# Reviewing a minibinder against a DUF971 domain-containing protein

An arginine on a loop stands out at this site on a DUF971 domain-containing protein, a positive charge beside strands of mostly hydrophobic and acidic residues.

Target sequence: MSISSSHPETTKPPSGSLDEGDPADRERPLDILADRARRLLTIQWADGHQSAYDFELLRWKCPCAECAGEMGVPGKIASTDALSDDQVELDQVEAVGLFGIRPYWKDGHNTGIYGLSFLRAICPCRECATA

Starting minibinder, 81 residues: QNYPEKPEPIFVQLKGDEVTPEEKVRSFRNQIADYLLMMYSLELKKEFEKYFEKNREELLKDPSRENFEKFYREFMRLALQ

Structure prediction before any mutation:
């Protein structure tokens, strides 16, 4: 026969005692929504933060070798003054495993895979921009 | 191997005035198939695609996140038992 459980009020507090400092939660998405009408991608992170990215911001920040460059070769973004409407409209955006997202732009560009840590690093909100 | 439990897939949900049930269902299918290939195997991906095609019409009737998550969980329960 089991004696009463341990002292829950003193040893097992209710909600709010969860480990709030898990650094992995900063880059772990709970929900990702692509709103084509607003041209906005939103991510709810497990640490409680929400990020919102204009599609245009995402296109300027495309990490693929063509856009961003690699190995000392400048990418096309470095010589681009403005983006066209087709370059900042999405046909689709899909998750890639647990690692990131892959936009399919209306201009046919689809080589950028935006990792979760990269997305968190480029969050444009005032708090993240001043950190 | 001693890595953590594999989390459930995330997927990007589409929203907009012209997003059709077909687009939502296709987006779900593609994202799950990719996840299964990357995290499990080509065989499991192919099993999912087969299971998906048998149930496409039901998914089109309710292309919600809740239904997609339930569908994924049922597939995995059947496939990995």
């Amino acid at each position: 026969m089991s004696i009463s459980s341990s002292h829950p009020e003193t040893t097992k507090p209710p909600s709010g005692s969860l480990d709030e400092g898990d650094p992995a939660d900063r880059e772990r998405p709970l929900d990702i929504l692509a709103d084509r009408a607003r041209r906005l991608l939103t991510i709810q992170w497990a640490d409680g933060h929400q990020s919102a990215y204009d599609f245009e911001l995402l296109r300027w920040k495309c990490p693929c070798a063509e856009c961003a460059g690699e190995m000392g070769v400048p990418g096309k973004i470095a010589s681009t003054d403005a983006l066209s409407d087709d370059q900042v409209e999405l046909d689709q955006v899909e998750a890639v495993g647990l690692f990131g997202i892959r936009p399919y732009w209306k201009d046919g560009h689809n080589t950028g895979i935006y990792g979760l840590s990269f997305l968190r690093a480029i969050c444009p909100c005032r708090e993240c921009a001043t950190a | 191997q001693n890595y953590p439990e594999k989390p459930e897939p995330i997927f990007v949900q589409l929203k907009g005035d012209e997003v059709t049930p077909e687009e939502k269902v296709r987006s779900f299918r593609n994202q799950i198939a990719d996840y299964l290939l990357m995290m499990y195997s080509l065989e499991l991906k192919k099993e999912f695609e087969k299971y998906f095609e048998k149930n496409r019409e039901e998914l089109l009737k309710d292309p919600s996140r809740e239904n997609f998550e339930k569908f994924y969980r049922e597939f995995m329960r059947l496939a990995l038992q």

All structures and outcomes described here were predicted by a structural model, and none was verified by measurement.

At the start, a binder loop ran along the target, with Gln13 and Lys15 hydrogen bonding, backbone to backbone, to target Ile32, Ala34 and Arg36. The binder's first helix lay against the target stretch from Glu94 to Phe99. Binder Glu23 and Arg65 formed salt bridges with target Arg36 and Asp31, respectively. Every mutation was made in the binder, on the best design so far.

## Design 1: Gln13Arg

Loop residue Gln13 paired its backbone with target Ile32 and Ala34. As a result of Gln13Arg, predicted affinity was neither gained nor lost, and the starting design stayed. The arginine kept that pairing, packed against target Leu33 and formed a salt bridge with target Asp31. However, the binder shifted and lost its bonds to target Arg36, which may have cancelled the gain.

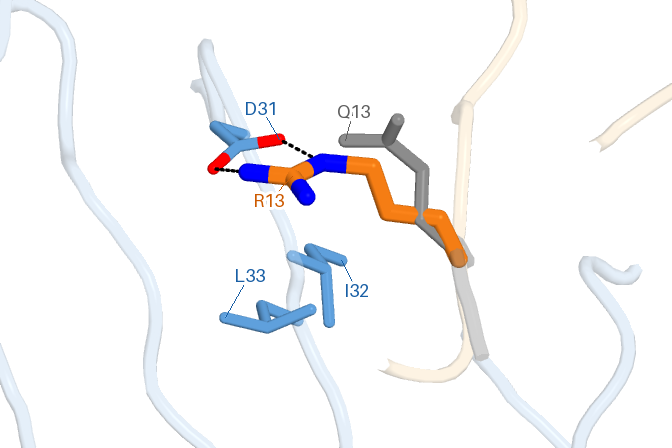
Gln13Arg, with the old side chain in gray, the new one in orange, and target Asp31, Ile32 and Leu33 in blue. Throughout, dashed lines are the polar contacts of just the one model drawn; the text follows the consensus of the predictions, so the two can differ.

## Design 2: Glu8Val/Leu14Phe/Gly16Leu

In the loop, Glu8, Leu14 and Gly16 only grazed target Leu98, Ala34 and Ala37, respectively. The predicted effect of these mutations was much weaker binding, and they were dropped. The binder could no longer be placed reliably. Added bulk or the loss of glycine's flexibility may have disturbed the loop, but no mutation was tested alone.

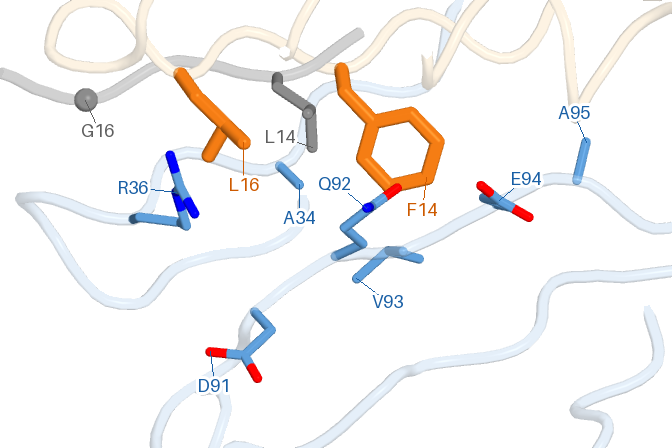
Leu14Phe and Gly16Leu laid onto the earlier pose, near target Ala34, Arg36 and Asp91 through Ala95.

## Design 3: Lys15Phe/Gln31Leu

Lys15 rested against target Leu33 and Asp35, while Gln31, in the first helix, touched target Glu94 and hydrogen bonded to the backbone of target Ala95. Owing to Lys15Phe/Gln31Leu, the modelled complex weakened greatly, and the pair was set aside. No dependable binding arrangement emerged. A leucine side chain cannot make glutamine's hydrogen bond, though the phenylalanine could also have been responsible.

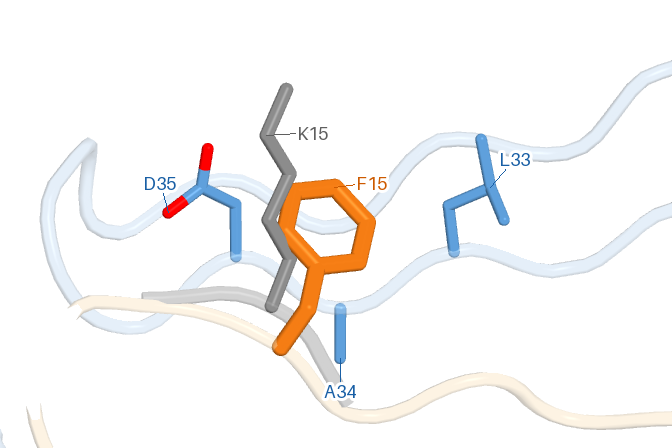
Lys15Phe beside target Leu33, Ala34 and Asp35.

## Design 4: Glu8Asp/Pro9Ile/Gln31Arg

Glu8 and Pro9 brushed target Leu98, and Gln31 engaged target Glu94 and Ala95. The predicted effect on affinity was detrimental, so nothing was carried forward. The binder sat differently, with Asp8 bonded through its backbone to target Arg36, Ile9 against target Leu33 and Arg31 against target Asp31. Losing proline's rigidity or glutamine's hydrogen bond may have undermined the original alignment.

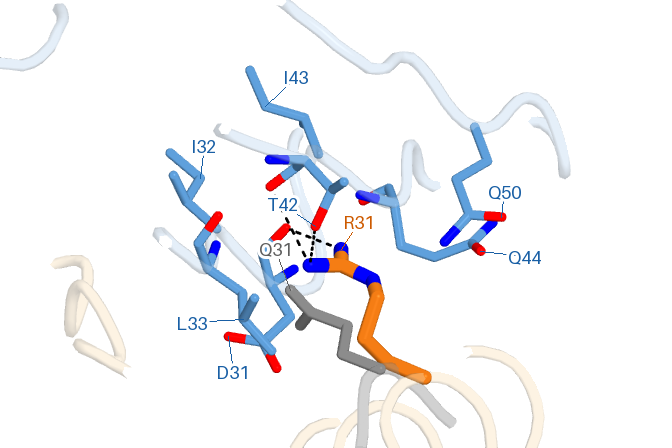
Gln31Arg with the old binder laid onto the new pose, near target Asp31, Ile32, Leu33 and Gln44.

## Design 5: Val12Ile/Lys15Pro

Loop residue Val12 nestled among target Ile32, Val93 and Glu94, and the backbone of Lys15 bonded to target Ala34 and Arg36. Val12Ile/Lys15Pro was predicted to be a strongly affinity-reducing change and was discarded. The binder's placement became uncertain. Proline lacks the amide hydrogen used in backbone pairing, but its effect could not be separated from that of the larger residue at position 12.

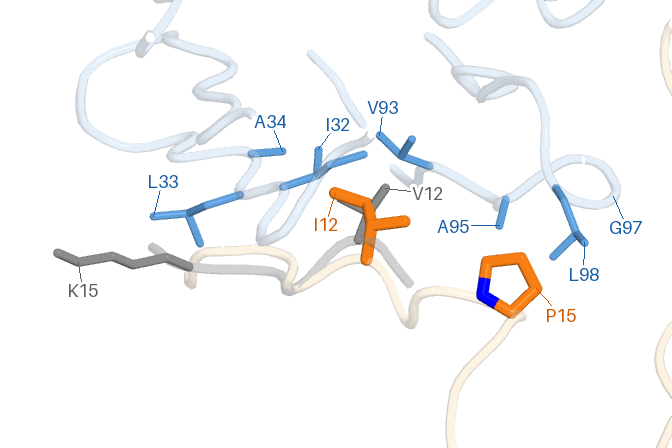
Val12Ile and Lys15Pro with target residues including Ile32, Leu33, Ala34 and Val93.

## Design 6: Val12Ile

Here the only change was one extra carbon on the valine facing target Ile32, Val93 and Glu94. Computed affinity following Val12Ile turned out far lower, and valine stayed. No reliable pose was found. Isoleucine shares valine's hydrophobicity and beta branching, so a lack of room was the likeliest explanation.

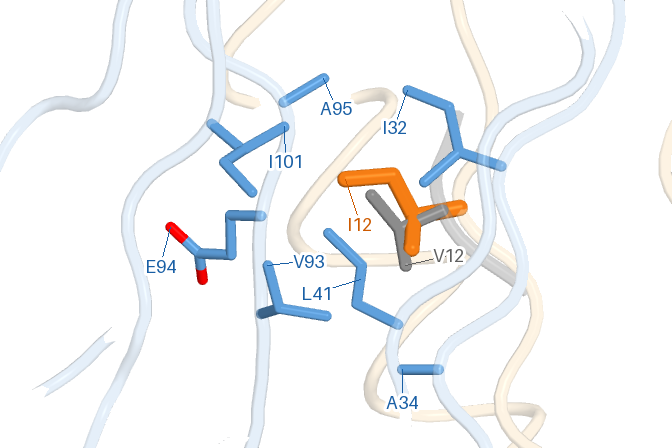
Val12Ile among target Ile32, Ala34, Leu41, Val93 and Ile101.

## Design 7: Val12Leu

Leucine, which is larger and branches farther from the backbone, replaced the same valine between target Ile32 and Val93. As a result, much of the predicted affinity was lost, and the mutation was rejected. The binder again had no well-defined position. Moving the branch did not help, which pointed to size as the constraint.

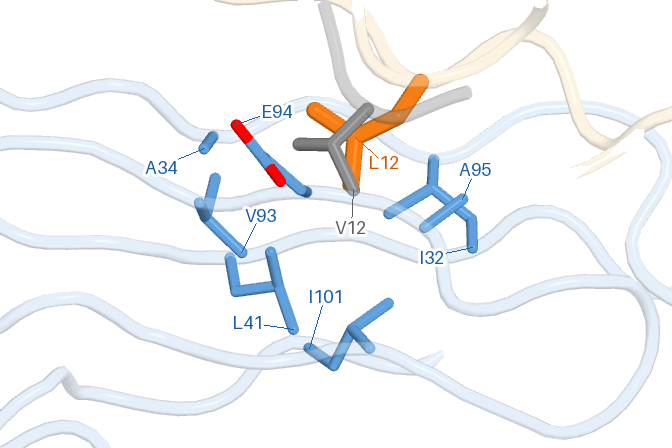
Val12Leu among target Ile32, Ala34, Leu41, Val93 and Ile101.

## Design 8: Val12Ile/Lys15Glu

This design enlarged Val12, next to target Ile32 and Val93, and reversed the charge of Lys15, next to target Leu33 and Asp35. The expected effect was that binding became far weaker, leaving the starting design in place. The model offered no trustworthy complex. Since Val12Ile alone had caused a large predicted loss, the result said little about the glutamate.

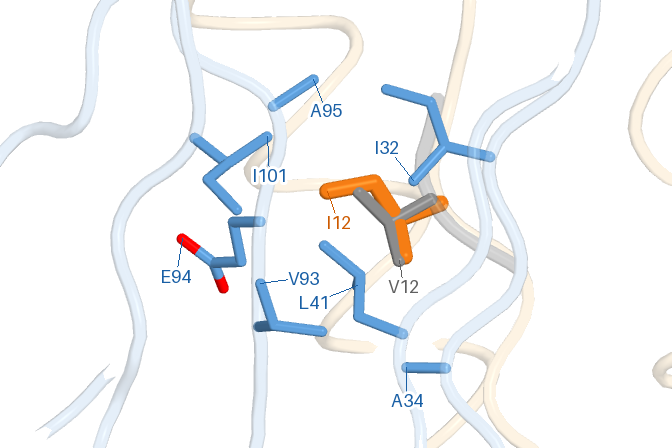
Val12Ile with target Ile32, Val93, Glu94 and Ala95.

## Design 9: Leu14Ile/Gln31Ile/Asp34Asn

Leu14 lightly touched target Ala34, Gln31 met target Glu94 and Ala95, and Asp34, in the first helix, skimmed target Ala95, Val96 and Gly97. Owing to these mutations, the predicted complex weakened, and none was kept. The pose was too uncertain to interpret. Losing the Gln31 hydrogen bond was again a plausible but unisolated cause.

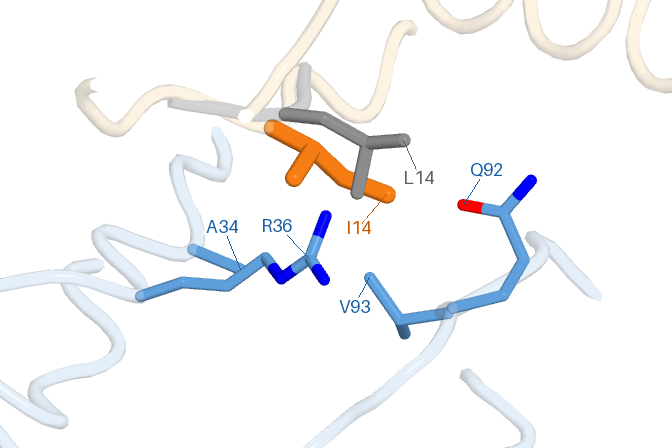
Leu14Ile near target Ala34, Arg36, Gln92 and Val93.

## Design 10: Pro9Arg/Asp34Phe

Pro9 had marginal contact with target Leu98, as did Asp34 with target Ala95 through Gly97. The computed effect on affinity was severely detrimental, and the pair was dropped. The binder found no convincing position. A loosened loop or an aromatic ring crowding the target could each have accounted for this.

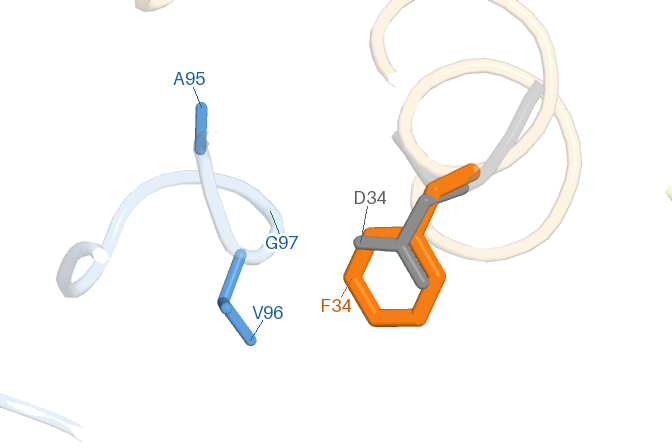
Asp34Phe beside target Ala95, Val96 and Gly97.

## Design 11: Ile10Phe/Lys15Glu

Loop residue Ile10 leaned only on target Pro29, while Lys15 lay against target Leu33 and Asp35. Ile10Phe/Lys15Glu was an affinity-enhancing change in the model and became the best design so far.

Phe10 kept the contact with target Pro29 and also reached target Ile32, Ala95, Leu98, Gly100 and Leu116. Glu15 preserved the lysine's packing and backbone bonds. The ring probably filled a hydrophobic hollow that isoleucine had left open, although neither mutation was tested alone.

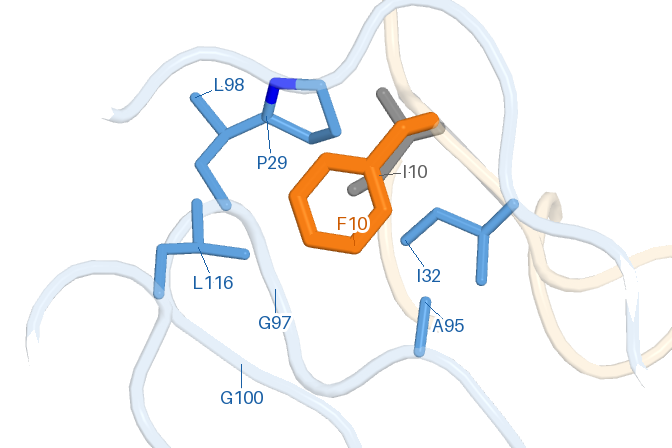
Ile10Phe among target Pro29, Ile32, Ala95, Leu98, Gly100 and Leu116.

## Design 12: Lys6Leu

Lys6, early in the binder loop, had no lasting contact with the target. Predicted affinity following Lys6Leu turned out higher, and the mutation was carried forward with Ile10Phe/Lys15Glu. Leucine made no stable contact either, and binder Glu15 stopped packing against target Asp35. The contacts did not explain the gain.

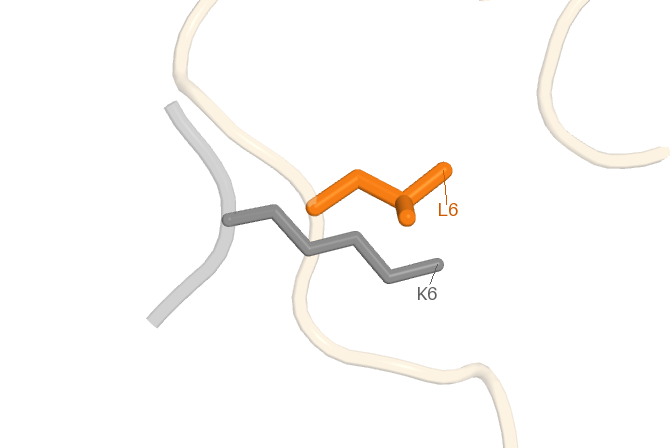
Lys6Leu, with no target residue close enough to be drawn.

## Design 13: Glu8Trp/Gln13Met

Glu8 grazed target Leu98, while Gln13 paired with the backbone of target Ile32 and Ala34 and now also touched target Leu33. As a result of Glu8Trp/Gln13Met, a great deal of modelled affinity was lost, and both were discarded. Trp8 found no steady partner, and Met13 kept the backbone bonds but not the packing against target Leu33. These modest changes did not account for so large a drop.

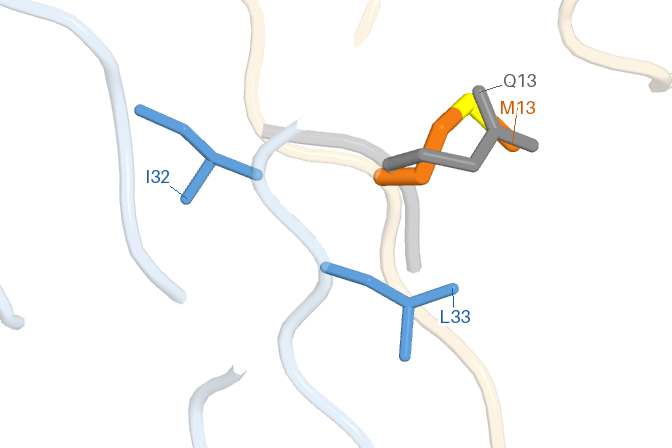
Gln13Met beside target Ile32 and Leu33.

## Design 14: Phe10Pro/Val12Ile

Phe10 occupied the hollow bordered by target Pro29, Leu98 and Leu116, and Val12 sat against target Ile32, Val93 and Glu94. The expected effect of replacing both was much weaker binding, so Phe10 and Val12 were retained. No credible pose remained. Proline could hardly fill the ring's space, and Val12Ile had already been damaging alone.

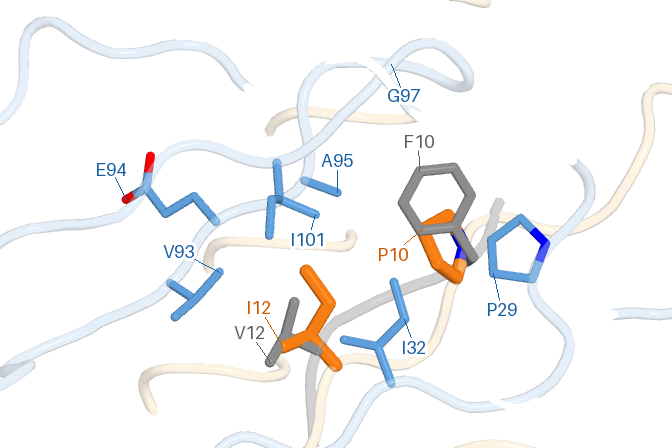
Phe10Pro and Val12Ile near target Pro29, Ile32, Val93 and Ala95.

## Design 15: Ser27Leu

Ser27, in the first helix, only just reached target Gln92. Owing to Ser27Leu, the computed complex weakened sharply, and the best design so far was unchanged. Leu27 settled against target Glu94, binder Val12 traded that residue for target Ala95, and binder Leu14 gained contact with target Ala34 and Arg36. In this setting, leucine may have disturbed the seating of the sensitive valine.

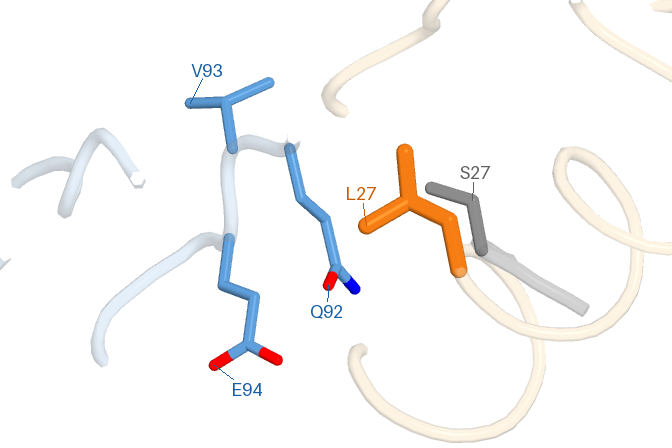
Ser27Leu beside target Gln92, Val93 and Glu94.

## Design 16: Lys24Ala/Ser27Leu/Glu69Gln

Ser27 lay at the fringe of target Gln92, while Lys24 in the first helix and Glu69 in the third had no persistent target contacts. The predicted effect on affinity was beneficial, and all three mutations were kept.

This time Leu27 rested on target Gln92, and binder Val12 kept its usual partners. Binder Leu14 gained contact with target Arg36, Glu15 moved against the like-charged target Asp35, and Gln13 lost its packing with target Leu33. Removing Lys24, about a helical turn away, may have let the leucine settle differently, but its role could not be separated from that of Glu69Gln.

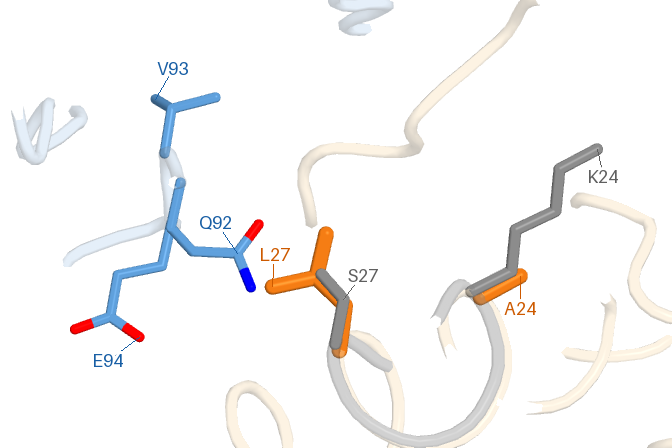
Ser27Leu and Lys24Ala with target Gln92, Val93 and Glu94.

## Lys6Leu/Ile10Phe/Lys15Glu/Lys24Ala/Ser27Leu/Glu69Gln

Design 16 was the best overall, with a confidently modelled interface and far better predicted binding than the start.

Its sequence: QNYPELPEPFFVQLEGDEVTPEEAVRLFRNQIADYLLMMYSLELKKEFEKYFEKNREELLKDPSRENFQKFYREFMRLALQ

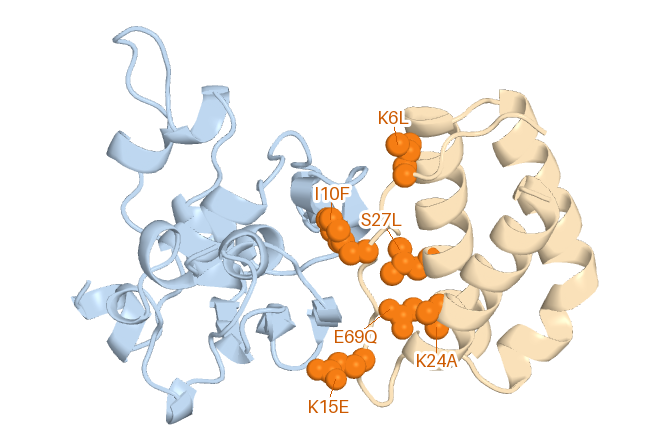
The whole final complex, with the target in pale blue, the binder in pale orange and the side chains that differ from the start as orange spheres.

## What this target wants from a binder

The predictions favored a binder loop that paired its backbone with target Ile32 and Ala34 through positions 13 and 15. That loop carried phenylalanine at position 10 for the hydrophobic hollow and valine at position 12, where even slightly larger side chains were strongly disfavored. Position 13 tolerated arginine, and position 15 accommodated lysine or glutamate. Leucine was preferred to lysine at position 6, for no evident reason.

The favored helices kept Gln31 bonded to the backbone of target Ala95, with Tyr35 and Met38 covering target Gly97 through Phe99. Binder Glu23 and Arg65 supplied opposite charges for target Arg36 and Asp31. Of these binder residues only Gln31 was mutated, always alongside others and always with a predicted loss. Leucine at position 27 was favored only together with Lys24Ala/Glu69Gln.

Combinations that replaced binder Pro9, put proline at position 10 or 15, or added aromatic bulk at the lightly touching positions 8, 14 and 34 were all disfavored, although the individual causes remained unresolved.